# Substitutions in an antibody Fv against the SRCR domain of mouse SSC5D

The binder covers a surface of loops and short helices on the SRCR domain of mouse SSC5D, a soluble scavenger receptor cysteine-rich protein. This surface is rich in aspartate and glutamate, with a small nonpolar patch bordered by basic residues.

Target sequence: VRLADGPNRCAGRLEVWHAGLWGTVCDDSWDIRDATVACWELGCGKVRPRVGKTHYGPGTGPIWLDDMGCKGSEMSLSDCPSGAWGKHNCDHEEDVVLTCT

Starting Fv: VH: QVQLVQSGAEVKKPGASVKVSCKAFGYTFRHYYIHWVRQAPGQGLEWVGWISPRSGRTRYAQKFQGRVTMTRDTSISTAYMELSRLRSDDTAVYYCARMSNGPEGPFDSWGQGTMVTVSS VL: DIQMTQSPSSVSASVGDRVTIACQASQYIDFVLNWYQQRPGKAPQLLIYAADILESGVPSRFSGSGSGTDFTLTINSLQPEDFATYYCQQYSNKTATFGGGTKLEIK

A model of the two together, with the target as the first chain:
């Protein structure tokens, strides 16, 4: 995973590598448990609150993940329940943005 | 400015159903979940559930499973909550609220509330 | 499910007083705790989100603190408009729960 187009490697648009392409994650039902796993996998510490409507621009690749169901203790996003890779009802205005410590 | 405008008060008999509407203004309706929260007279706030206007997907509090249905019409930016088999203890003000997209899930805008009275 | 316990259920105070309201989660929720003010006959309004961040337009006499399971809302130098009911709320595992509320009454 990576955080793209942000001020540092621990803030930005969340992207995952799958099938040879970087793709985004839809914010549909995204919550603190999902965000915690993402920040942890990145080695970026704890989730930080989003101040205002921070946006790092839309992604341009596929939307890889939707309906994330992390418990919060997983070592990576790929260990969390989710929809099938590439299956979604989203557009890039709904790409997850994330700020970690 | 973000605004949620709800339908008017309802008086219903036990066993009936009620459908409350919530029309959104001033933002892109499909980008934010709509939550429904009720408040019985003199009581605290009770979460009923949410709907994604984008997908139509819902989640309901267990207490309301089987009696509540949430829907939306994106063409008119309106969410609906229908509660069936009404009982006297369903008498409450029903609010719709928009959830901010942050992981903390705050309800940053609320409708004015719809009083539903269930009496025999 | 995560239960939210507020205390006290009511408080009597005077204009100018400092008031502290507590909220406790049954499970660890990190910073994911929001506070609302509800004046009589009105819809709730968001006051504080993420435990300690003031919503735009909220006076600086309001502050929040805490993390994990124990959270507080503090109102410094109460004003007449602050006499209302206050609720905490969490959102985790795709569900929300509210505390039972704290009614702040004029002494």
């Amino acid at each position: 995973v990576r955080l793209a187009d942000g001020p540092n490697r621990c803030a930005g648009r969340l992207e995952v590598w799958h099938a040879g392409l970087w793709g985004t994650v839809c914010d549909d039902s995204w919550d603190i448990r999902d965000a915690t796993v993402a920040c942890w996998e990145l080695g970026c510490g704890k989730v930080r609150p989003r101040v205002g409507k921070t946006h790092y621009g839309p992604g341009t690749g596929p939307i890889w993940l939707d309906d994330m169901g992390c418990k919060g203790s997983e070592m990576s996003l790929s260990d969390c329940p989710s929809g099938a890779w590439g299956k979604h009802n989203c557009d890039h205005e709904e790409d997850v943005v994330l700020t970690c410590t | 400015q973000v605004q949620l405008v709800q339908s008017g008060a309802e008086v219903k008999k036990p066993g009936a159903s009620v459908k409350v509407s919530c029309k959104a203004f001033g933002y892109t309706f499909r980008h934010y979940y709509i939550h429904w929260v009720r408040q019985a007279p003199g009581q605290g706030l009770e979460w009923v559930g949410w709907i994604s206007p984008r997908s139509g997907r819902t989640r309901y509090a267990q207490k309301f499973q089987g009696r509540v249905t949430m829907t939306r019409d994106t063409s008119i930016s309106t969410a609906y909550m229908e509660l069936s088999r009404l009982r006297s203890d369903d008498t409450a003000v029903y609010y719709c609220a928009r959830m901010s997209n942050g992981p903390e899930g705050p309800f940053d805008s609320w409708g004015q509330g719809t009083m539903v009275t269930v009496s025999s | 499910d995560i239960q939210m316990t507020q205390s006290p259920s009511s408080v009597s105070a005077s204009v100018g007083d400092r008031v502290t309201i507590a909220c406790q989660a049954s499970q660890y929720i990190d910073f994911v705790l929001n506070w609302y003010q509800q004046r009589p006959g009105k819809a709730p309004q968001l006051l504080i989100y993420a435990a300690d961040i003031l919503e735009s337009g909220v006076p600086s006499r309001f502050s929040g603190s805490g993390s994990g399971t124990d959270f507080t809302l503090t109102i410094n130098s109460l004003q007449p408009e602050d006499f209302a009911t206050y609720y905490c709320q969490q959102y985790s595992n795709k569900t929300a729960t509210f505390g039972g509320g704290t009614k702040l009454e004029i002494k």

Residues are numbered sequentially along each chain, not by an antibody convention. All structures and effects described here are computed predictions, not measurements.

In the starting model, heavy-chain R30, R54 and R57 and light-chain K94 form salt bridges with the target's acidic residues. Light-chain F31, V32, A50 and I53 cover the patch formed by target I32, V47 and P49. Each round modifies the best design so far, called the incumbent.

## Round 1: light-chain F31D

The predicted affinity of the light-chain F31D variant comes out behind that of the starting design. The phenylalanine rests against target I32, V47 and P49, whereas the variant cannot be placed reliably on the target. A small, charged side chain is probably a poor cover for this nonpolar patch, and F31 stays.

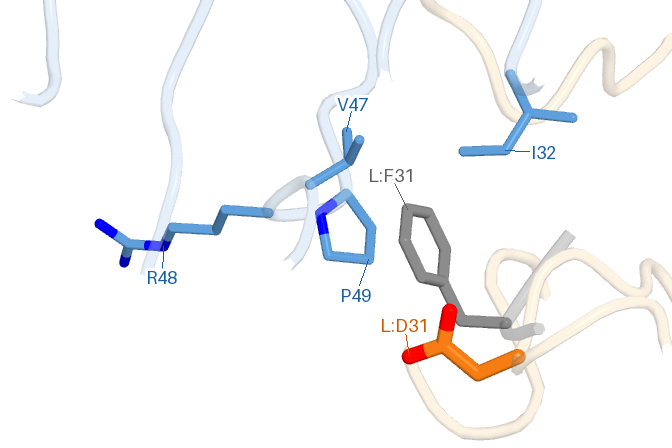
Light-chain F31D beside target I32, V47, R48 and P49, with the old side chain in gray, the new one in orange and target residues in blue. In every panel, a dashed line is a polar contact in that particular model; only those that persist from model to model count as bonds in the text.

## Round 2: heavy-chain H31L and R57K

There is reason to expect that heavy-chain H31L and R57K together make binding neither stronger nor weaker. Leucine gives up the histidine's hydrogen bond to target E93 but lies against E93 and E94. Lysine keeps the arginine's salt bridge to target D67 and loses the one to D28. The pair seems tolerated but is not adopted.

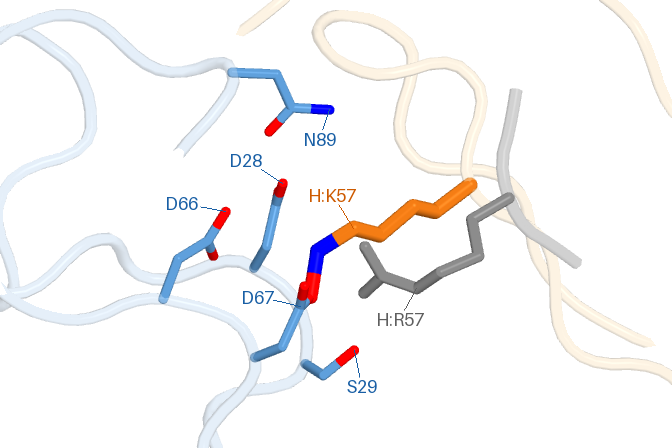
Heavy-chain R57K near target D28, D66 and D67.

## Round 3: light-chain V32T

It would seem that light-chain V32T leaves predicted affinity lower. Valine contacts target I32, and the variant yields no dependable binding geometry. Threonine is nearly the same size, so the likely cost is a hydroxyl replacing a methyl group beside a hydrophobic partner. Valine is retained.

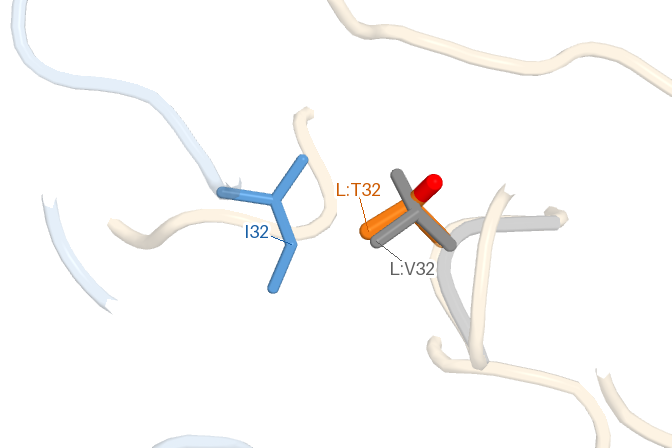
Light-chain V32T next to target I32.

## Round 4: heavy-chain R54H and light-chain A50F

Heavy-chain R54H with light-chain A50F appears detrimental to modelled binding. In the incumbent, R54 forms salt bridges with target D27, D28 and E94, and A50 sits against target P49. The variant's placement is uncertain. Lost positive charge or crowding by the phenyl ring could be responsible, and neither substitution is kept.

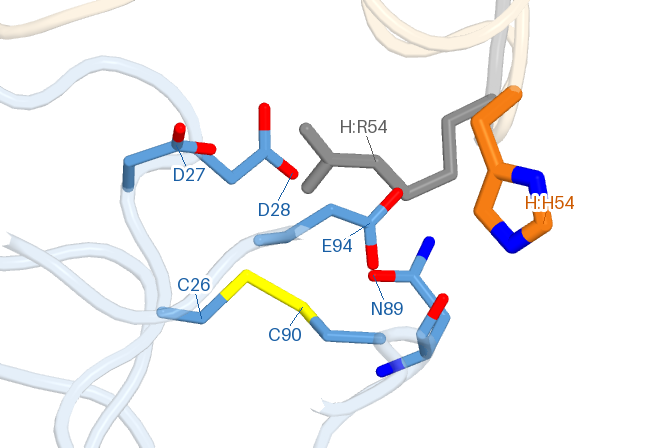
Heavy-chain R54H, overlaid on the earlier design's pose, near target D27, D28, C90 and E94.

## Round 5: heavy-chain H31Q and Y33W

Carrying heavy-chain H31Q and Y33W, the binder is predicted to bind less well than the incumbent. H31 hydrogen-bonds to target E93, and Y33 to target D28 and the S29 backbone. No trustworthy pose shows what replaces these contacts. Tryptophan may be too bulky here, but its effect cannot be separated from the glutamine's. Both are dropped.

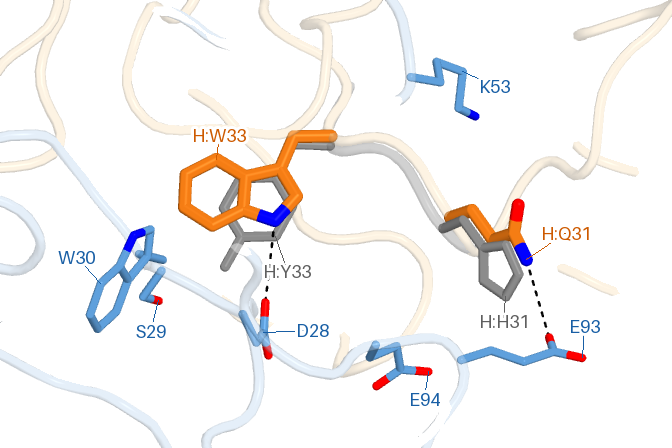
Heavy-chain Y33W and H31Q with target D28, S29, E93 and E94.

## Round 6: heavy-chain P103V

The predicted consequence of heavy-chain P103V is strengthened binding. Proline in this CDR-H3 position touches target I32, while valine lies against both D31 and I32. The branched side chain may fit this spot more fully, or removing proline may let the loop settle differently. The variant becomes the incumbent.

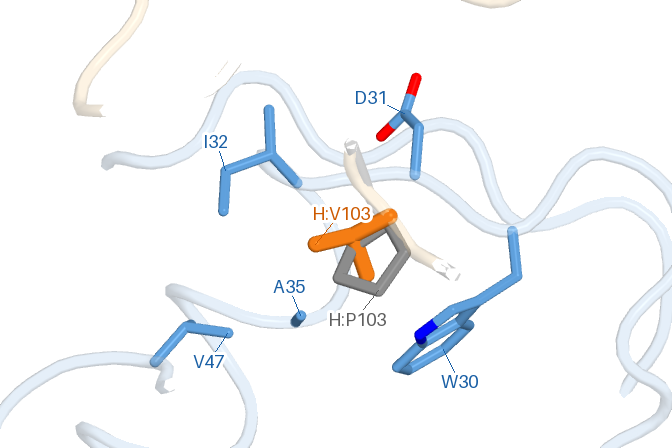
Heavy-chain P103V near target W30, D31 and I32.

## Round 7: heavy-chain N101Y and light-chain A50V

With heavy-chain N101Y and light-chain A50V, computed affinity comes out far behind the incumbent's. N101 only grazes target R50, A50 contacts target P49, and the variant has no well-defined pose. Both enlargements of light-chain A50 so far accompany a loss, which suggests limited room, although neither is tested alone. The pair is discarded.

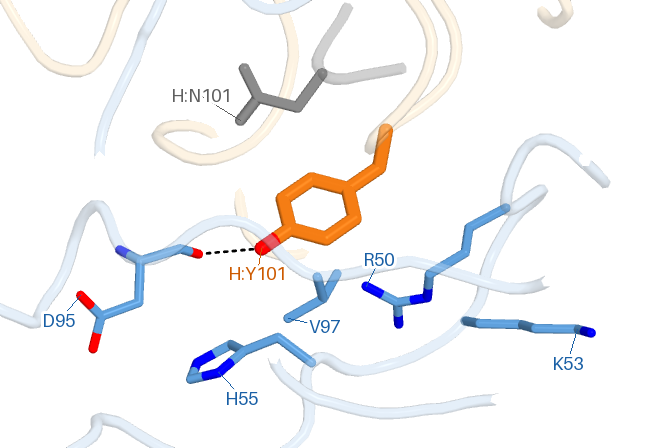
Heavy-chain N101Y near target R50, K53 and H55.

## Round 8: heavy-chain R54Y

There is reason to expect that heavy-chain R54Y makes binding weaker. In the current incumbent's model, this CDR-H2 arginine lies against target E94 and forms a salt bridge with it. The tyrosine variant cannot be positioned with confidence. A neutral ring presumably cannot replace a positive charge on this acidic surface, and R54 stays.

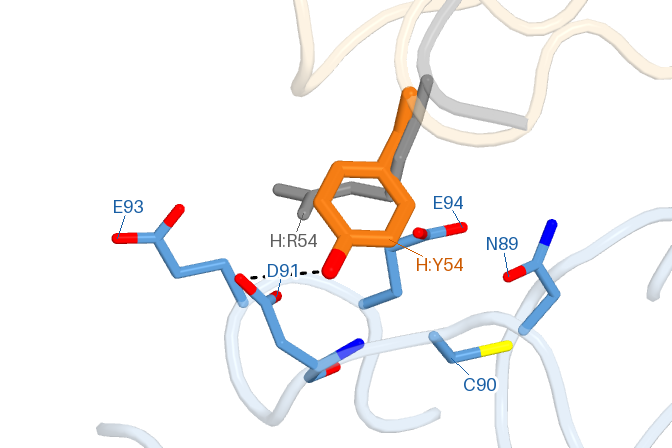
Heavy-chain R54Y near target N89, C90, D91 and E94.

## Round 9: light-chain S92F

It would seem that light-chain S92F leaves predicted affinity higher. The CDR-L3 serine makes only glancing contact with target D31, I32 and R33, whereas phenylalanine packs against I32 and R33. The added contact apparently outweighs changes at light-chain K94, which loses its backbone hydrogen bond to target D31 and now lies near the like-charged R33. S92F is carried forward.

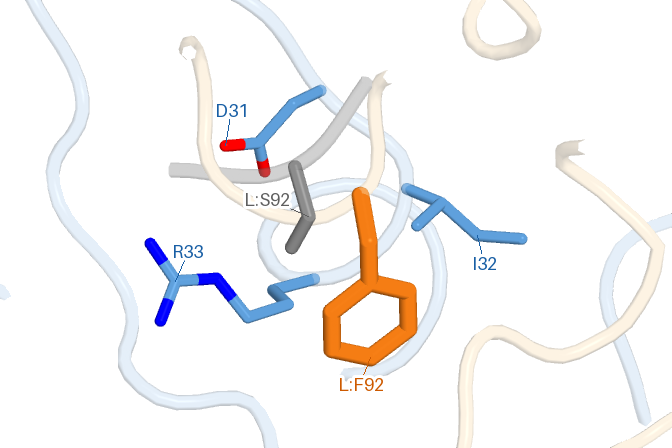
Light-chain S92F with target D31, I32 and R33.

## Round 10: heavy-chain M99L

Heavy-chain M99L appears inconsequential for predicted binding. Neither methionine nor leucine at this CDR-H3 position keeps in contact with the target, which plausibly explains why the exchange matters so little. The incumbent stands.

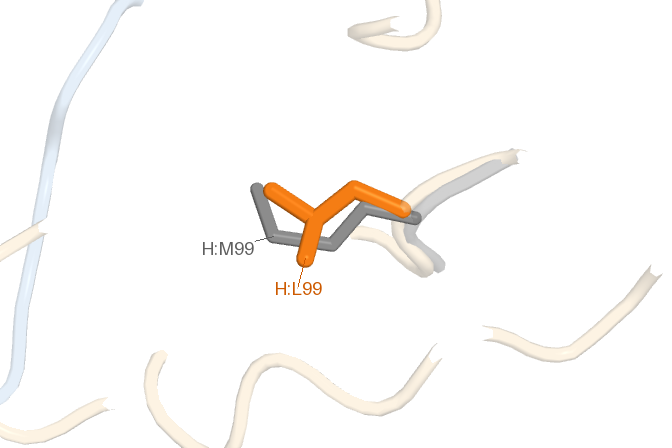
Heavy-chain M99L, with no target residue close enough to be drawn.

## Round 11: heavy-chain Y32K and Y33L

Carrying heavy-chain Y32K and Y33L, the binder improves on the incumbent in modelled binding. Y32 only brushes target K53, and the lysine has no stable contact. Leucine at position 33 gives up the tyrosine's hydrogen bonds to target D28 and S29 but nestles against both residues.

Nearby contacts also shift. Heavy-chain R30 gains a hydrogen bond to the target N89 backbone, heavy-chain H31 switches its hydrogen bond from target E93 to D91, and heavy-chain W50 meets target S29. Heavy-chain R54 stops packing against target E94, and light-chain K94 is no longer close to target R33. The smaller leucine may allow the heavy chain to reseat, but the gain belongs to the pair, and both are kept.

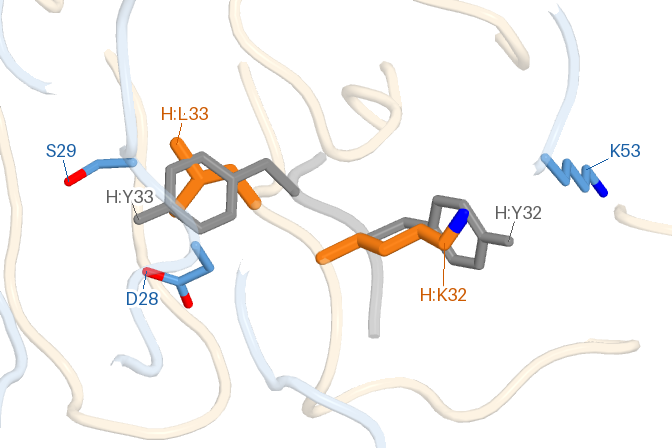
Heavy-chain Y33L and Y32K with target D28, S29 and K53.

## Round 12: heavy-chain L33F and light-chain I53L

The expected consequence of heavy-chain L33F with light-chain I53L is weakened binding. Phenylalanine still contacts target D28 and S29, but light-chain L53 merely skims target P49, which isoleucine covers. Heavy-chain H31 and W50 lose their newly gained contacts, and light-chain Y91 loses a hydrogen bond to the target S29 backbone, although heavy-chain N101 gains one to target D27. The ring may partly undo the reseating, or looser contact at P49 may be the cause. Neither substitution is kept.

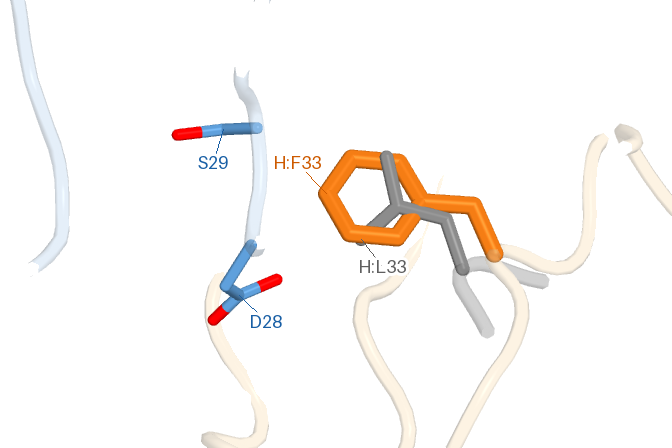
Heavy-chain L33F beside target D28 and S29.

## Round 13: heavy-chain R54Y and N101Y

Set against the incumbent, the variant with heavy-chain R54Y and N101Y comes out behind in predicted affinity. R54 now forms salt bridges with target D28, D66 and E94. Tyrosine preserves packing against target N89 and C90 and hydrogen-bonds to D66, but cannot pair charges. Position 101 remains at the fringe, near target R50. In line with round 8, the missing arginine is the likelier cause, and the incumbent stands.

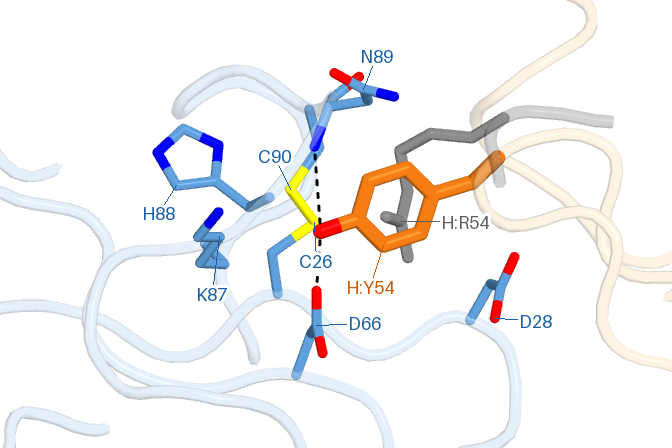
Heavy-chain R54Y among target D28, D66, N89 and C90.

## Round 14: heavy-chain G102D

Heavy-chain G102D is expected to make binding neither stronger nor weaker. Glycine scarcely reaches target W30, while aspartate forms a salt bridge with target R50. However, heavy-chain E104 loses its hydrogen bond to the backbone of that arginine. The changes may offset each other, and glycine is retained.

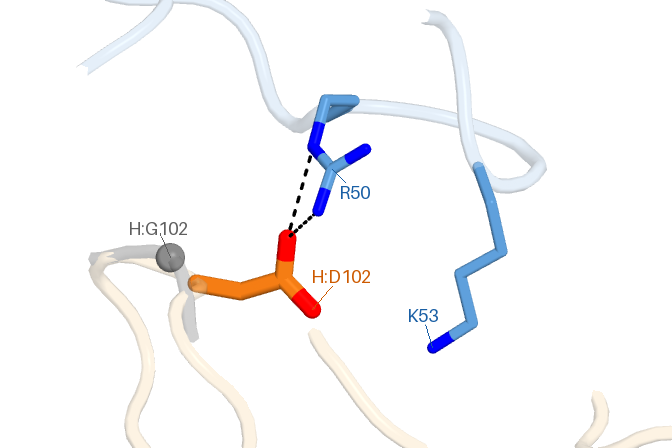
Heavy-chain G102D near target R50 and K53.

## Round 15: heavy-chain L33K and light-chain F31V

It would seem that heavy-chain L33K with light-chain F31V leaves computed affinity much lower. F31 spans target I32, V47, R48 and P49, whereas valine hardly reaches P49. Lysine trades the leucine's packing for a hydrogen bond to the target D28 backbone, and heavy-chain R57 and E104 and light-chain Y91 also lose contacts. Uncovering the nonpolar patch would be consistent with round 1, though the lysine may contribute. Both are dropped.

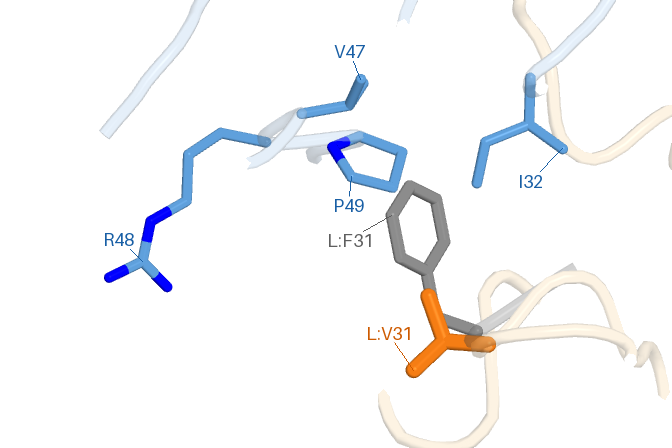
Light-chain F31V with target I32, V47, R48 and P49.

## Round 16: heavy-chain N101D and light-chain F92D

Heavy-chain N101D with light-chain F92D appears beneficial to predicted binding. Light-chain D92 replaces packing against target I32 and R33 with a salt bridge to R33, and the backbone of neighbouring N93 gains a hydrogen bond to target D31. Heavy-chain D101, like the asparagine, only grazes target R50. Heavy-chain E104 loses its hydrogen bond to the R50 backbone, and light-chain D30 its contact with target I32.

The salt bridge is the most visible explanation, but D101 could add longer-range attraction to target R50, so neither substitution can take sole credit. Both enter the incumbent.

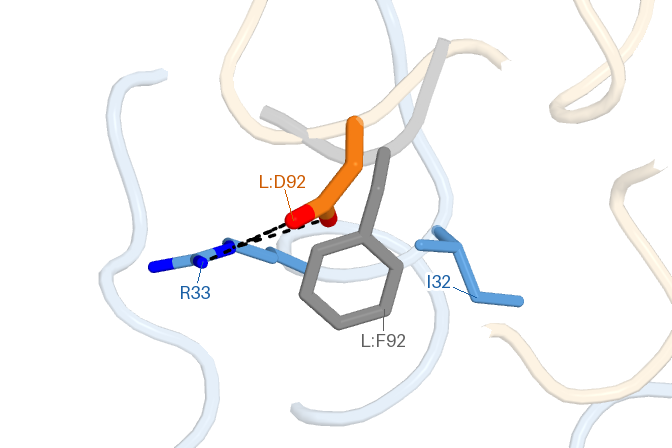
Light-chain F92D beside target I32 and R33.

## Round 17: heavy-chain G102R and light-chain V32L

Carrying heavy-chain G102R and light-chain V32L, the binder is impaired in predicted binding relative to the incumbent. Arginine adds hydrogen bonds to the backbone of target R50 and G52. Leucine keeps the valine's contact with target I32, but light-chain F31 loses its own. The longer leucine may displace the ring, or the arginine may be unfavorable near target R50 and K53. Neither is adopted.

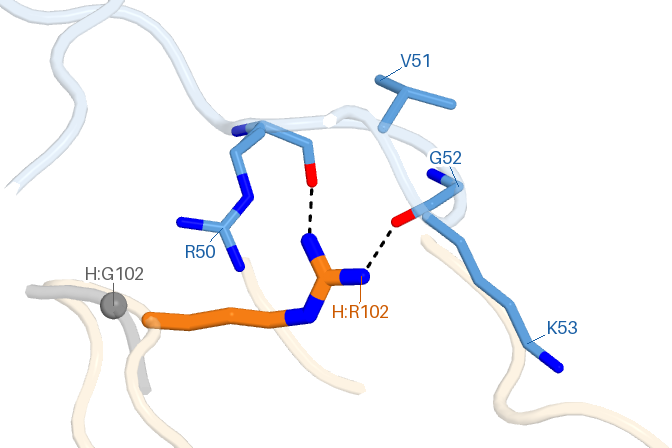
Heavy-chain G102R near target R50, G52 and K53.

## The resulting design

The best design is the incumbent from round 16, which is predicted to bind far better than the starting Fv. It carries heavy-chain Y32K, Y33L, N101D and P103V, together with light-chain S92D, reached by way of phenylalanine.

Final Fv: VH: QVQLVQSGAEVKKPGASVKVSCKAFGYTFRHKLIHWVRQAPGQGLEWVGWISPRSGRTRYAQKFQGRVTMTRDTSISTAYMELSRLRSDDTAVYYCARMSDGVEGPFDSWGQGTMVTVSS VL: DIQMTQSPSSVSASVGDRVTIACQASQYIDFVLNWYQQRPGKAPQLLIYAADILESGVPSRFSGSGSGTDFTLTINSLQPEDFATYYCQQYDNKTATFGGGTKLEIK

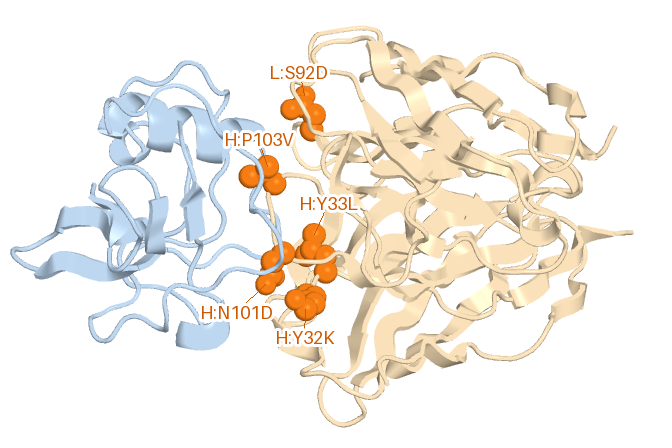
The whole final complex, with the target in pale blue, the binder in pale orange and side chains that differ from the start as orange spheres.

## What the target wants from a binder

The predictions favor positive side chains facing the acidic surface. Heavy-chain R54, which pairs with target D28, D66 and E94, has the strongest support, since every variant lacking it fares worse. Heavy-chain R57 pairs with target D67, and lysine seems tolerated in its place. Heavy-chain R30 engages target D91 and E94, and light-chain K94 engages target D27, D31 and D34, although neither position is varied.

Over target I32, V47 and P49, the models favor closely fitted nonpolar residues: phenylalanine at light-chain 31 and valine at light-chain 32 and heavy-chain 103. Paired substitutions also suggest keeping light-chain A50 and I53, and placing leucine at heavy-chain 33 against target D28 and S29. Light-chain 92 does better with a side chain that engages target R33, through phenylalanine packing or, in the best design, an aspartate salt bridge.

The predictions argue against polar or shortened side chains over the nonpolar patch and against removing the charge at heavy-chain 54. More tentatively, they disfavor bulk at light-chain 50 and an aromatic residue or lysine at heavy-chain 33. New polar contacts from heavy-chain 102 bring no predicted gain in the variants tried, so an added contact is best judged together with what its neighbours lose.